# Substitutions in a minibinder against a Rhodococcus PhoU domain-containing protein

The target was a PhoU domain-containing protein from Rhodococcus.

Target sequence: MRLNFQEQLDELTDRLASMCHLAEQAIEAATDALTQADLPTAEKVFDLNEQIEALRGPCEEQAMALLALQAPVARDLRQVVTGVHLVTDLSRMGGLAQHVAESVRRRHAAHVAAEDTQPLLARMGRTAGELARLAEQVLRTHDPRTPDMVQELMFGHRWGLVL

Starting binder sequence: MSNSELKAKIIAAFKEAEDDFEEAAEIIDDDVDDDDDDDDDDDDDDDDKQLLHLLLLLFSELLIEIVMLLLQFFFQDPDQ

Co-folded model of the target and the binder:
């Protein structure tokens, strides 16, 4: 069955939101494993990253199909291209979380980080997880036909810290 | 959650991440040992620095790319 562009874009966006959710879980598990020196928690990260990677190919194929079969232009093209970038970014976030978990596995029974740096690393990991959770909320609740969101973006675009 | 609340939470989380990144960068700068070659016995001390570098890389890529994702999804310029 062939879906129209908006229905296919909604499917891609839902898959991207699922990748975001998995990335948040992977970062949170990696942070917990790091702070608790806990091998079973570190091994959850490997499983979560496998799930992220399982979504990457279908997302890429769906984005390519949108580009090839629907010939989007202007705003629609930007949405699909943004989806392609998100797939890559989310896969890299999962891979980075896995690197943290690999360090925990190498040092099992001992903490990876020195005692005085542990609180900073824990805060960094929790903040990264919160950003991933917020990105998921954006993907699941964003409606591009909502006019006020365009004004909010223009305000955020002028914030020099983000660009 | 309203769009205004979501935006405010994103900005707050970004500022927290930036503060944490600056604190981590100060710790790395205080490690003045620029051991270039050698030697070092790739020991446990280096694992702490590697982990901090991995988290800094995670923060840098996560921070930039999440903000870019949010801006691109919310910014719908019909002409560009």
């Amino acid at each position: 069955m062939r879906l129209n562009f908006q229905e296919q874009l909604d499917e891609l966006t839902d898959r991207l939101a699922s990748m975001c959710h998995l990335a948040e879980q992977a970062i949170e598990a990696a942070t917990d494993a790091l702070t608790q020196a806990d091998l079973p928690t570190a091994e959850k990260v490997f499983d979560l990253n496998e799930q992220i990677e399982a979504l990457r190919g279908p997302c890429e194929e769906q984005a390519m199909a949108l580009l090839a079969l629907q010939a989007p232009v202007a705003r629609d093209l930007r949405q699909v291209v943004t989806g392609v970038h998100l797939v890559t970014d989310l896969s890299r976030m999962g891979g980075l979380a896995q690197h943290v978990a690999e360090s925990v596995r190498r040092r099992h029974a001992a903490h990876v980080a020195a005692e005085d740096t542990q609180p900073l690393l824990a805060r960094m990991g929790r903040t990264a997880g919160e950003l991933a959770r917020l990105a998921e909320q954006v993907l699941r609740t964003h409606d591009p036909r909502t006019p006020d969101m365009v004004q909010e973006l223009m305000f955020g675009h002028r914030w020099g810290l983000v660009l | 959650m309203s769009n205004s609340e979501l935006k405010a939470k994103i900005i707050a989380a970004f500022k927290e991440a930036e503060d944490d990144f600056e604190e981590a960068a100060e710790i790395i700068d205080d490690d003045v040992d620029d051991d270039d070659d050698d030697d070092d016995d790739d020991d446990d001390d280096d694992d702490d620095k590697q982990l901090l570098h991995l988290l800094l890389l995670l923060f840098s890529e996560l921070l930039i790319e999440i903000v870019m994702l949010l801006l691109q999804f919310f910014f719908q310029d019909p002409d560009q």

Every structure and every judgment of binding reported here came from computation rather than experiment.

## I10W

Binder residue I10, in helix 1, rested against target L134. Its replacement with tryptophan underperformed the starting design in silico by a wide margin. No reliable binding mode emerged, possibly because the indole ring was too bulky for this site.

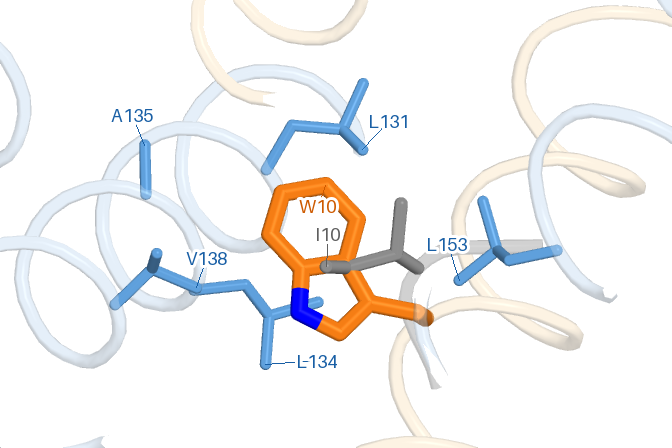
I10W near target L131, L134 and V138, with the old side chain in gray, the new one in orange and target residues in blue. Throughout, dashed lines are the polar contacts of just the one model drawn; some don't hold up in repeat predictions, and the text doesn't count them.

## I27A/D48P/Q76R

Binder I27 in helix 1 grazed target L120, while in helix 2, D48 brushed target V112 to A114 and Q76 lay against target R75. The calculation strongly disfavored this variant and could not place it with confidence. A helix-breaking proline or an arginine facing R75 could each have been responsible.

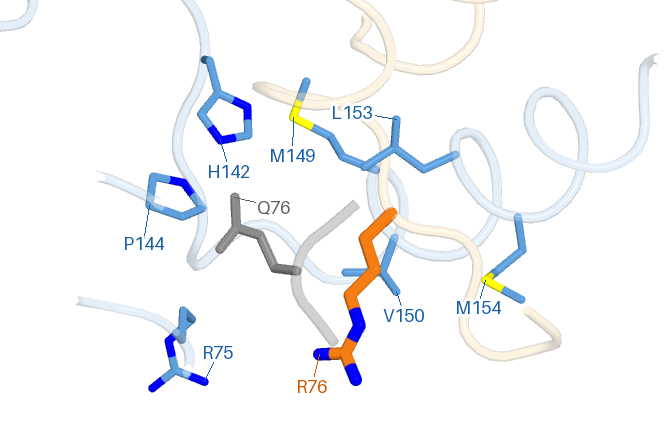
Q76R, overlaid on the earlier pose, near target R75, H142 and P144.

## K9F/A24V/L54N

In helix 1, K9 and A24 met target L134 and M124, respectively; L54 in helix 2 had no lasting target contact. The variant underperformed in silico. Its placement was uncertain, leaving added bulk at positions 9 and 24 as only a tentative explanation.

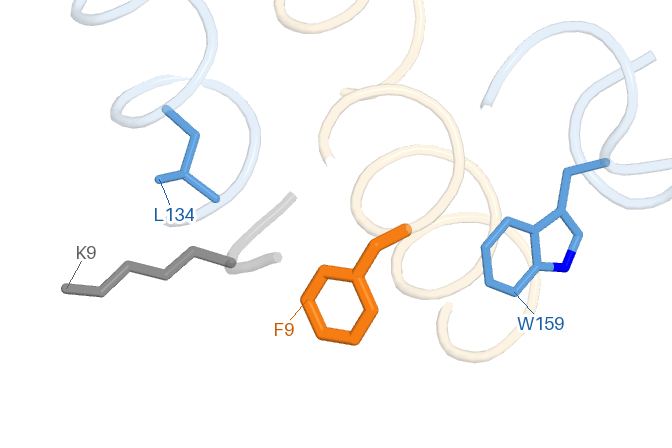
K9F, overlaid on the earlier pose, with target L134 and W159.

## D20G/E61D/I66L

D20 in helix 1 formed a salt bridge with target R123, hydrogen-bonded to T127 and touched M124. In helix 2, E61 had no consistent partner and I66 met target M93. This combination was heavily disfavored by the calculation. No dependable pose resulted; glycine may have weakened helix 1 while removing the aspartate's contacts.

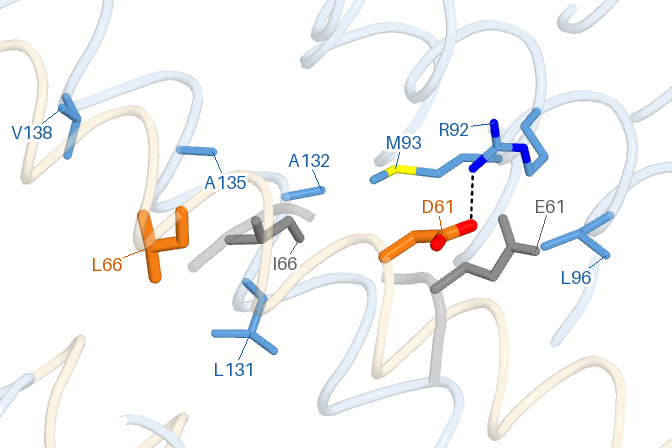
I66L and E61D near target R92, M93 and L96.

## L69K

L69, in helix 2, leaned on target L86. Lysine here performed about as well in silico, and the starting design was retained. K69 touched target H85 and L86 and formed a salt bridge with D89, suggesting that this site bordered both nonpolar and acidic surface.

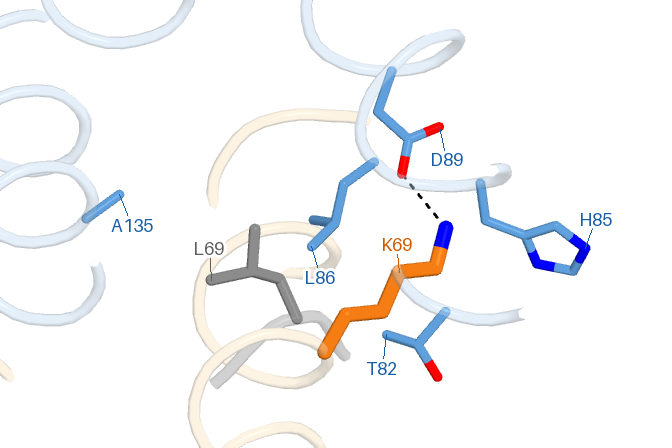
L69K beside target H85, L86 and D89.

## D48E/L69F/F73Y

All three positions lay in helix 2, where D48 skimmed target V112 to A114, L69 met L86, and F73 contacted T82, L86 and L139. The calculation had no clear preference, so the variant was not kept. In a shifted pose, F69 reached target L86, V138 and L139, Y73 hydrogen-bonded to T13, and E48 hydrogen-bonded to T117 but approached the like-charged D116. Gains and losses may have cancelled.

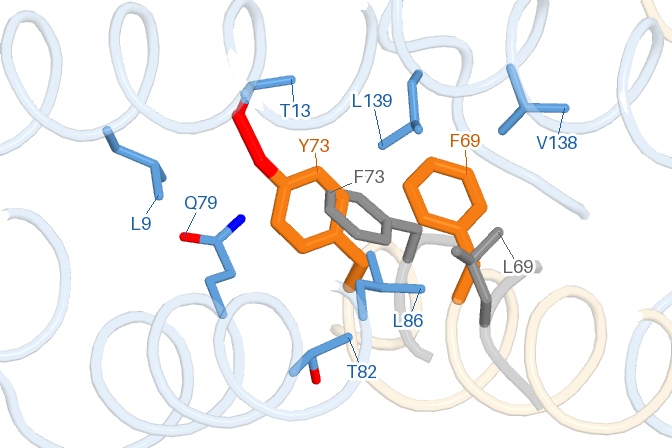
F73Y and L69F among target T13, L86, V138 and L139.

## L6I/F59R/D77I

L6 in helix 1 contacted target Q137 and V138, F59 in helix 2 covered target M124, T127 and A128, and the loop residue D77 had no regular partner. The variant was disfavored by the calculation and lacked a credible pose. Putting a charge on the largely nonpolar patch beneath F59 was a plausible cause, though not tested alone.

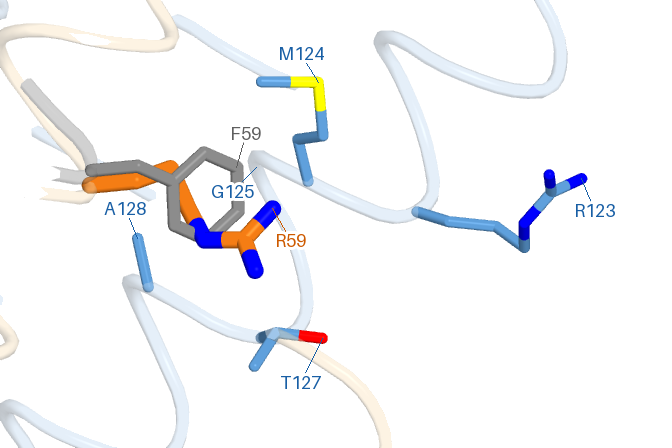
F59R near target M124, T127 and A128.

## L6K/F14L/L69W

In helix 1, L6 adjoined target Q137 and V138 and F14 grazed L131; L69 in helix 2 met target L86. Together the substitutions underperformed badly in silico, with no trustworthy placement. Position 69 had accepted lysine and phenylalanine, but tryptophan may have been too large, or the loss of nonpolar surface in helix 1 may have mattered.

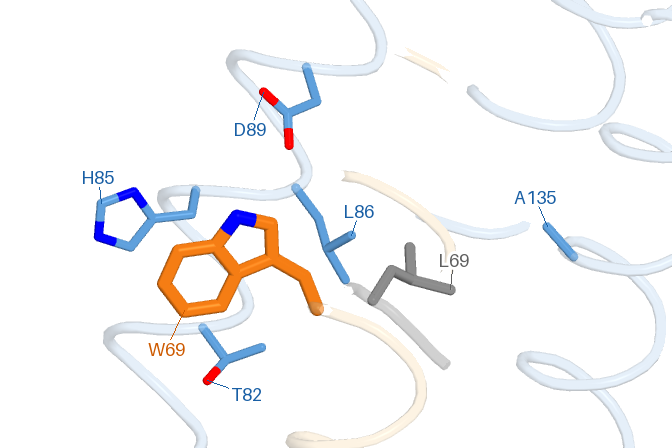
L69W near target H85, L86 and D89.

## E18P/F21I/E65R

E18 and F21 in helix 1 made no persistent target contact, whereas E65 in helix 2 sat against the like-charged target D89. This variant outperformed the starting design in silico and became the best design so far.

The pose shifted, and R65 formed a salt bridge with target D89 and touched M93, although it also lay against the positive R92. P18 met target R158 and W159, I21 met W159 and V162, and binder D19 paired with R158, while K7 lost its salt bridge to target E152. Both the charge reversal and the new hold on the target's C-terminal segment could have contributed.

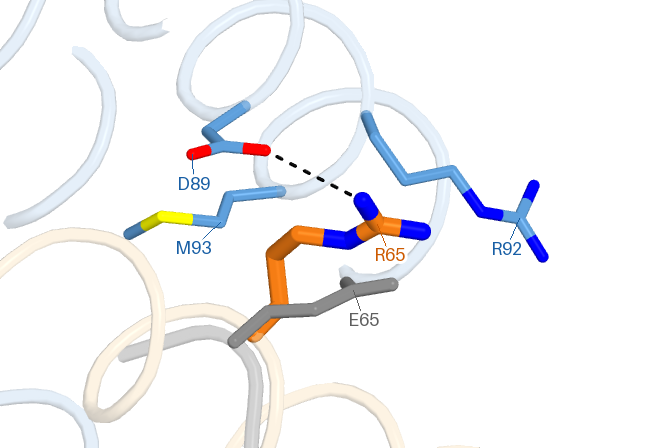
E65R with target D89, R92 and M93, the old binder overlaid on the new pose.

## A13V/E16Q/I21F

Along helix 1, A13 touched target L131, E16 now formed a salt bridge with R123, and I21 lay against W159 and V162. Relative to the best design so far, the variant was sharply disfavored by the calculation. No pose could be assigned with confidence; crowding at position 13 or 21, or loss of the charge pair, might explain this.

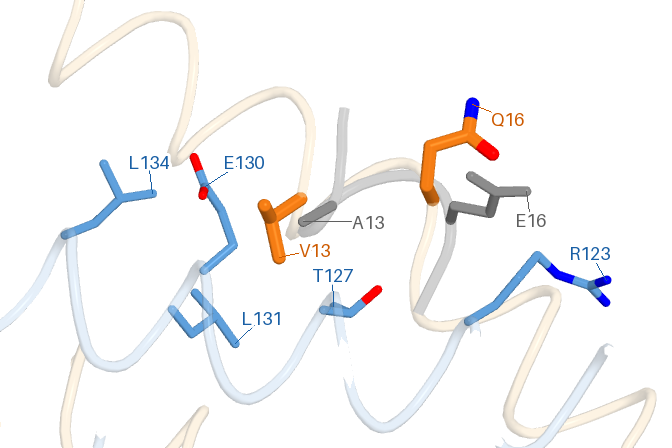
A13V and E16Q near target R123, T127 and L131.

## L55N

L55, in helix 2, sat among target L34, V100, V112 and L121. Asparagine outperformed it in silico by a large margin, and the substitution was carried forward. N55 kept the contact with L34 and hydrogen-bonded to target S103, while binder L51 gained a contact with target R106. Although the surroundings were mostly nonpolar, a compact amide able to pair with the serine apparently suited them better.

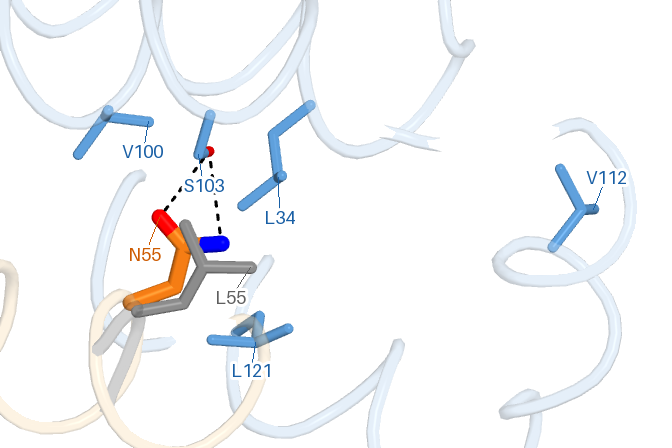
L55N among target L34, V100, S103, V112 and L121.

## A24W/N55H/L70Y

A24 in helix 1 faced target M124; in helix 2, N55 engaged target L34 and S103, and L70 contacted A135 and V138. The variant fell far short of the best design so far in silico, and its placement was unresolved. Each substitution enlarged an interface side chain, so crowding was likely but could not be localized.

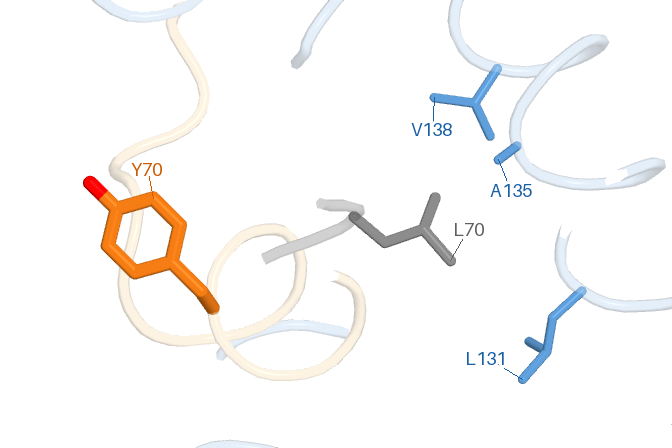
L70Y, overlaid on the earlier pose, with target L131, A135 and V138.

## K7Y/N55L/Q76H

K7 in helix 1 touched target M149. In helix 2, N55 hydrogen-bonded to target S103, while Q76 met T82 and P144 and made a backbone hydrogen bond with R78. The calculation disfavored the variant. Y7 contacted target P147, H76 hydrogen-bonded to T82, and L55 returned to V100, V112 and L121 without the bond to S103. The decline agreed with the earlier preference for asparagine, though the other substitutions may have contributed.

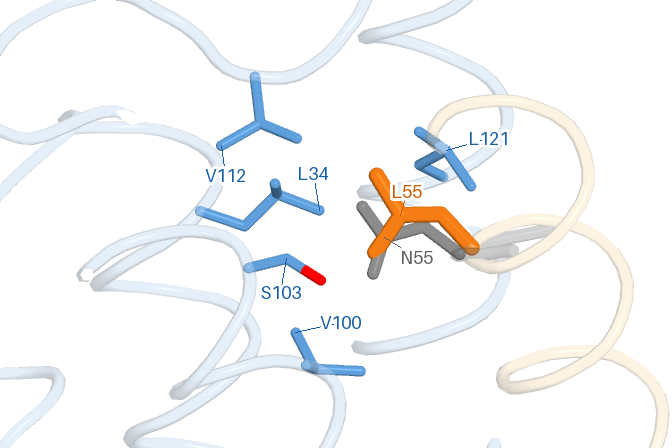
N55L among target L34, V100, S103, V112 and L121.

## I66L

I66, in helix 2, nestled among target M93, A128, L131 and A132. Leucine left the computed outcome essentially unchanged and was not adopted. It touched the same residues, which suggested that this nonpolar pocket accepted either isomer.

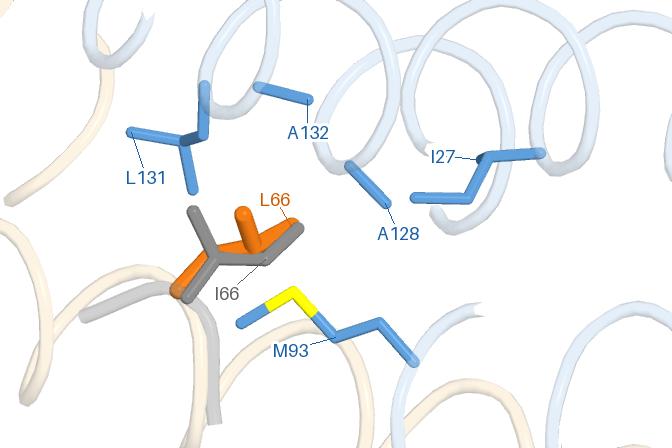
I66L with target M93, A128, L131 and A132.

## D20L/L63A/F73Y

D20 in helix 1 contacted target L120 and M124 and formed a salt bridge with R123. In helix 2, L63 covered target M124, T127 and A128, and F73 met V138, L139, D143 and P144. The calculation favored this variant, which became the best design so far.

L20 gave up the salt bridge and lay against target R123, M124 and T127, while A63 only grazed L131. Y73 kept the ring's contacts and added a hydrogen bond to the backbone of target D143. Leucine at position 20 may have taken over surface vacated at position 63, but no substitution could be credited individually.

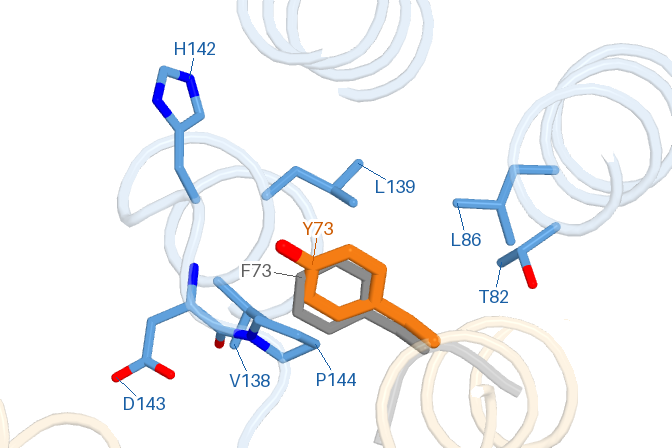
F73Y near target V138, L139, D143 and P144.

## D48E

D48, in helix 2, touched and hydrogen-bonded to target H111. Glutamate was neither favored nor disfavored by the calculation, and aspartate stayed. E48 bonded to the backbone of target A114 instead, apparently an even exchange.

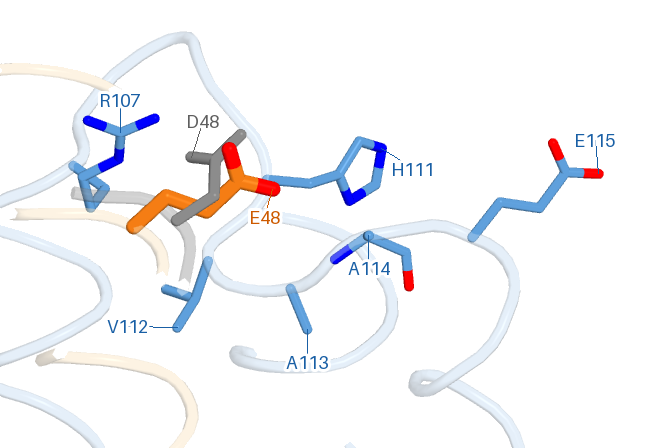
D48E near target H111 and A114.

## I10T/I66L/D79Q

I10 in helix 1 contacted target L134, I66 in helix 2 met M93, A128, L131 and A132, and the loop residue D79 had no stable partner. The variant underperformed markedly in silico and was set aside.

T10 and L66 kept the same neighbors and Q79 remained unpaired, so their own contacts did not explain the result. Elsewhere, binder L6, N55 and F59 lost contact with target Q137, L34 and T31, respectively. Because I66L had been neutral earlier, the smaller, more polar threonine was the likeliest suspect, though it was not isolated.

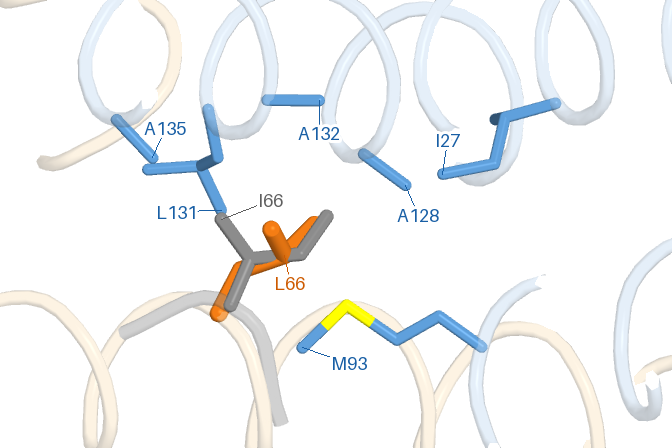
I66L surrounded by target M93, A128, L131 and A132.

## The resulting design

The best design overall carried E18P/D20L/F21I/L55N/L63A/E65R/F73Y. It far outperformed the starting design in silico, and its interface was predicted with confidence.

Final binder sequence: MSNSELKAKIIAAFKEAPDLIEEAAEIIDDDVDDDDDDDDDDDDDDDDKQLLHLNLLLFSELAIRIVMLLLQYFFQDPDQ

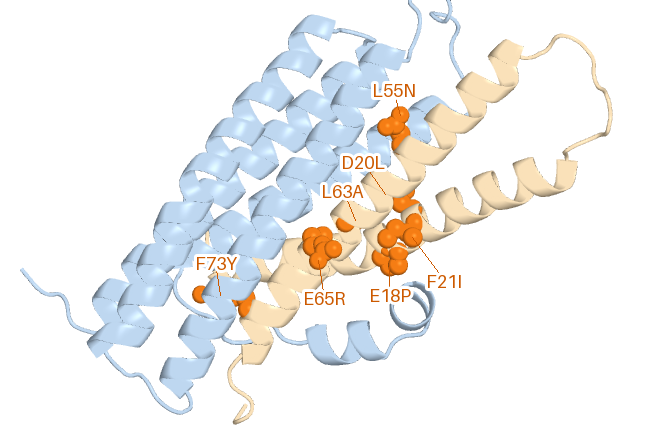
The final complex, with the target in pale blue, the binder in pale orange and side chains differing from the start as orange spheres.

## What the predictions favored against this target

The modelled interface rested on nonpolar side chains from both binder helices. In helix 2, F59 spanned target T31, L34, V100, L121 and M124, isoleucine or leucine at position 66 filled the pocket by M93 and A128, and L70 covered A135 and V138. In helix 1, I10 met target L134, L20 and A24 met M124, and P18 and I21 met W159.

The predictions also favored well-placed polar groups. The clearest was asparagine at binder position 55, beside target S103. Arginine at position 65, opposite target D89, and tyrosine at position 73, bonded to the D143 backbone, each belonged to a favored combination. Position 48 accepted either acidic residue, and position 69 accepted leucine or lysine in the starting design.

The calculation argued against tryptophan at binder position 10. Less certainly, because they were tested only in combination, it also disfavored threonine there, larger side chains at positions 13, 24 and 70, glycine at 20, proline at 48 and arginine in place of F59.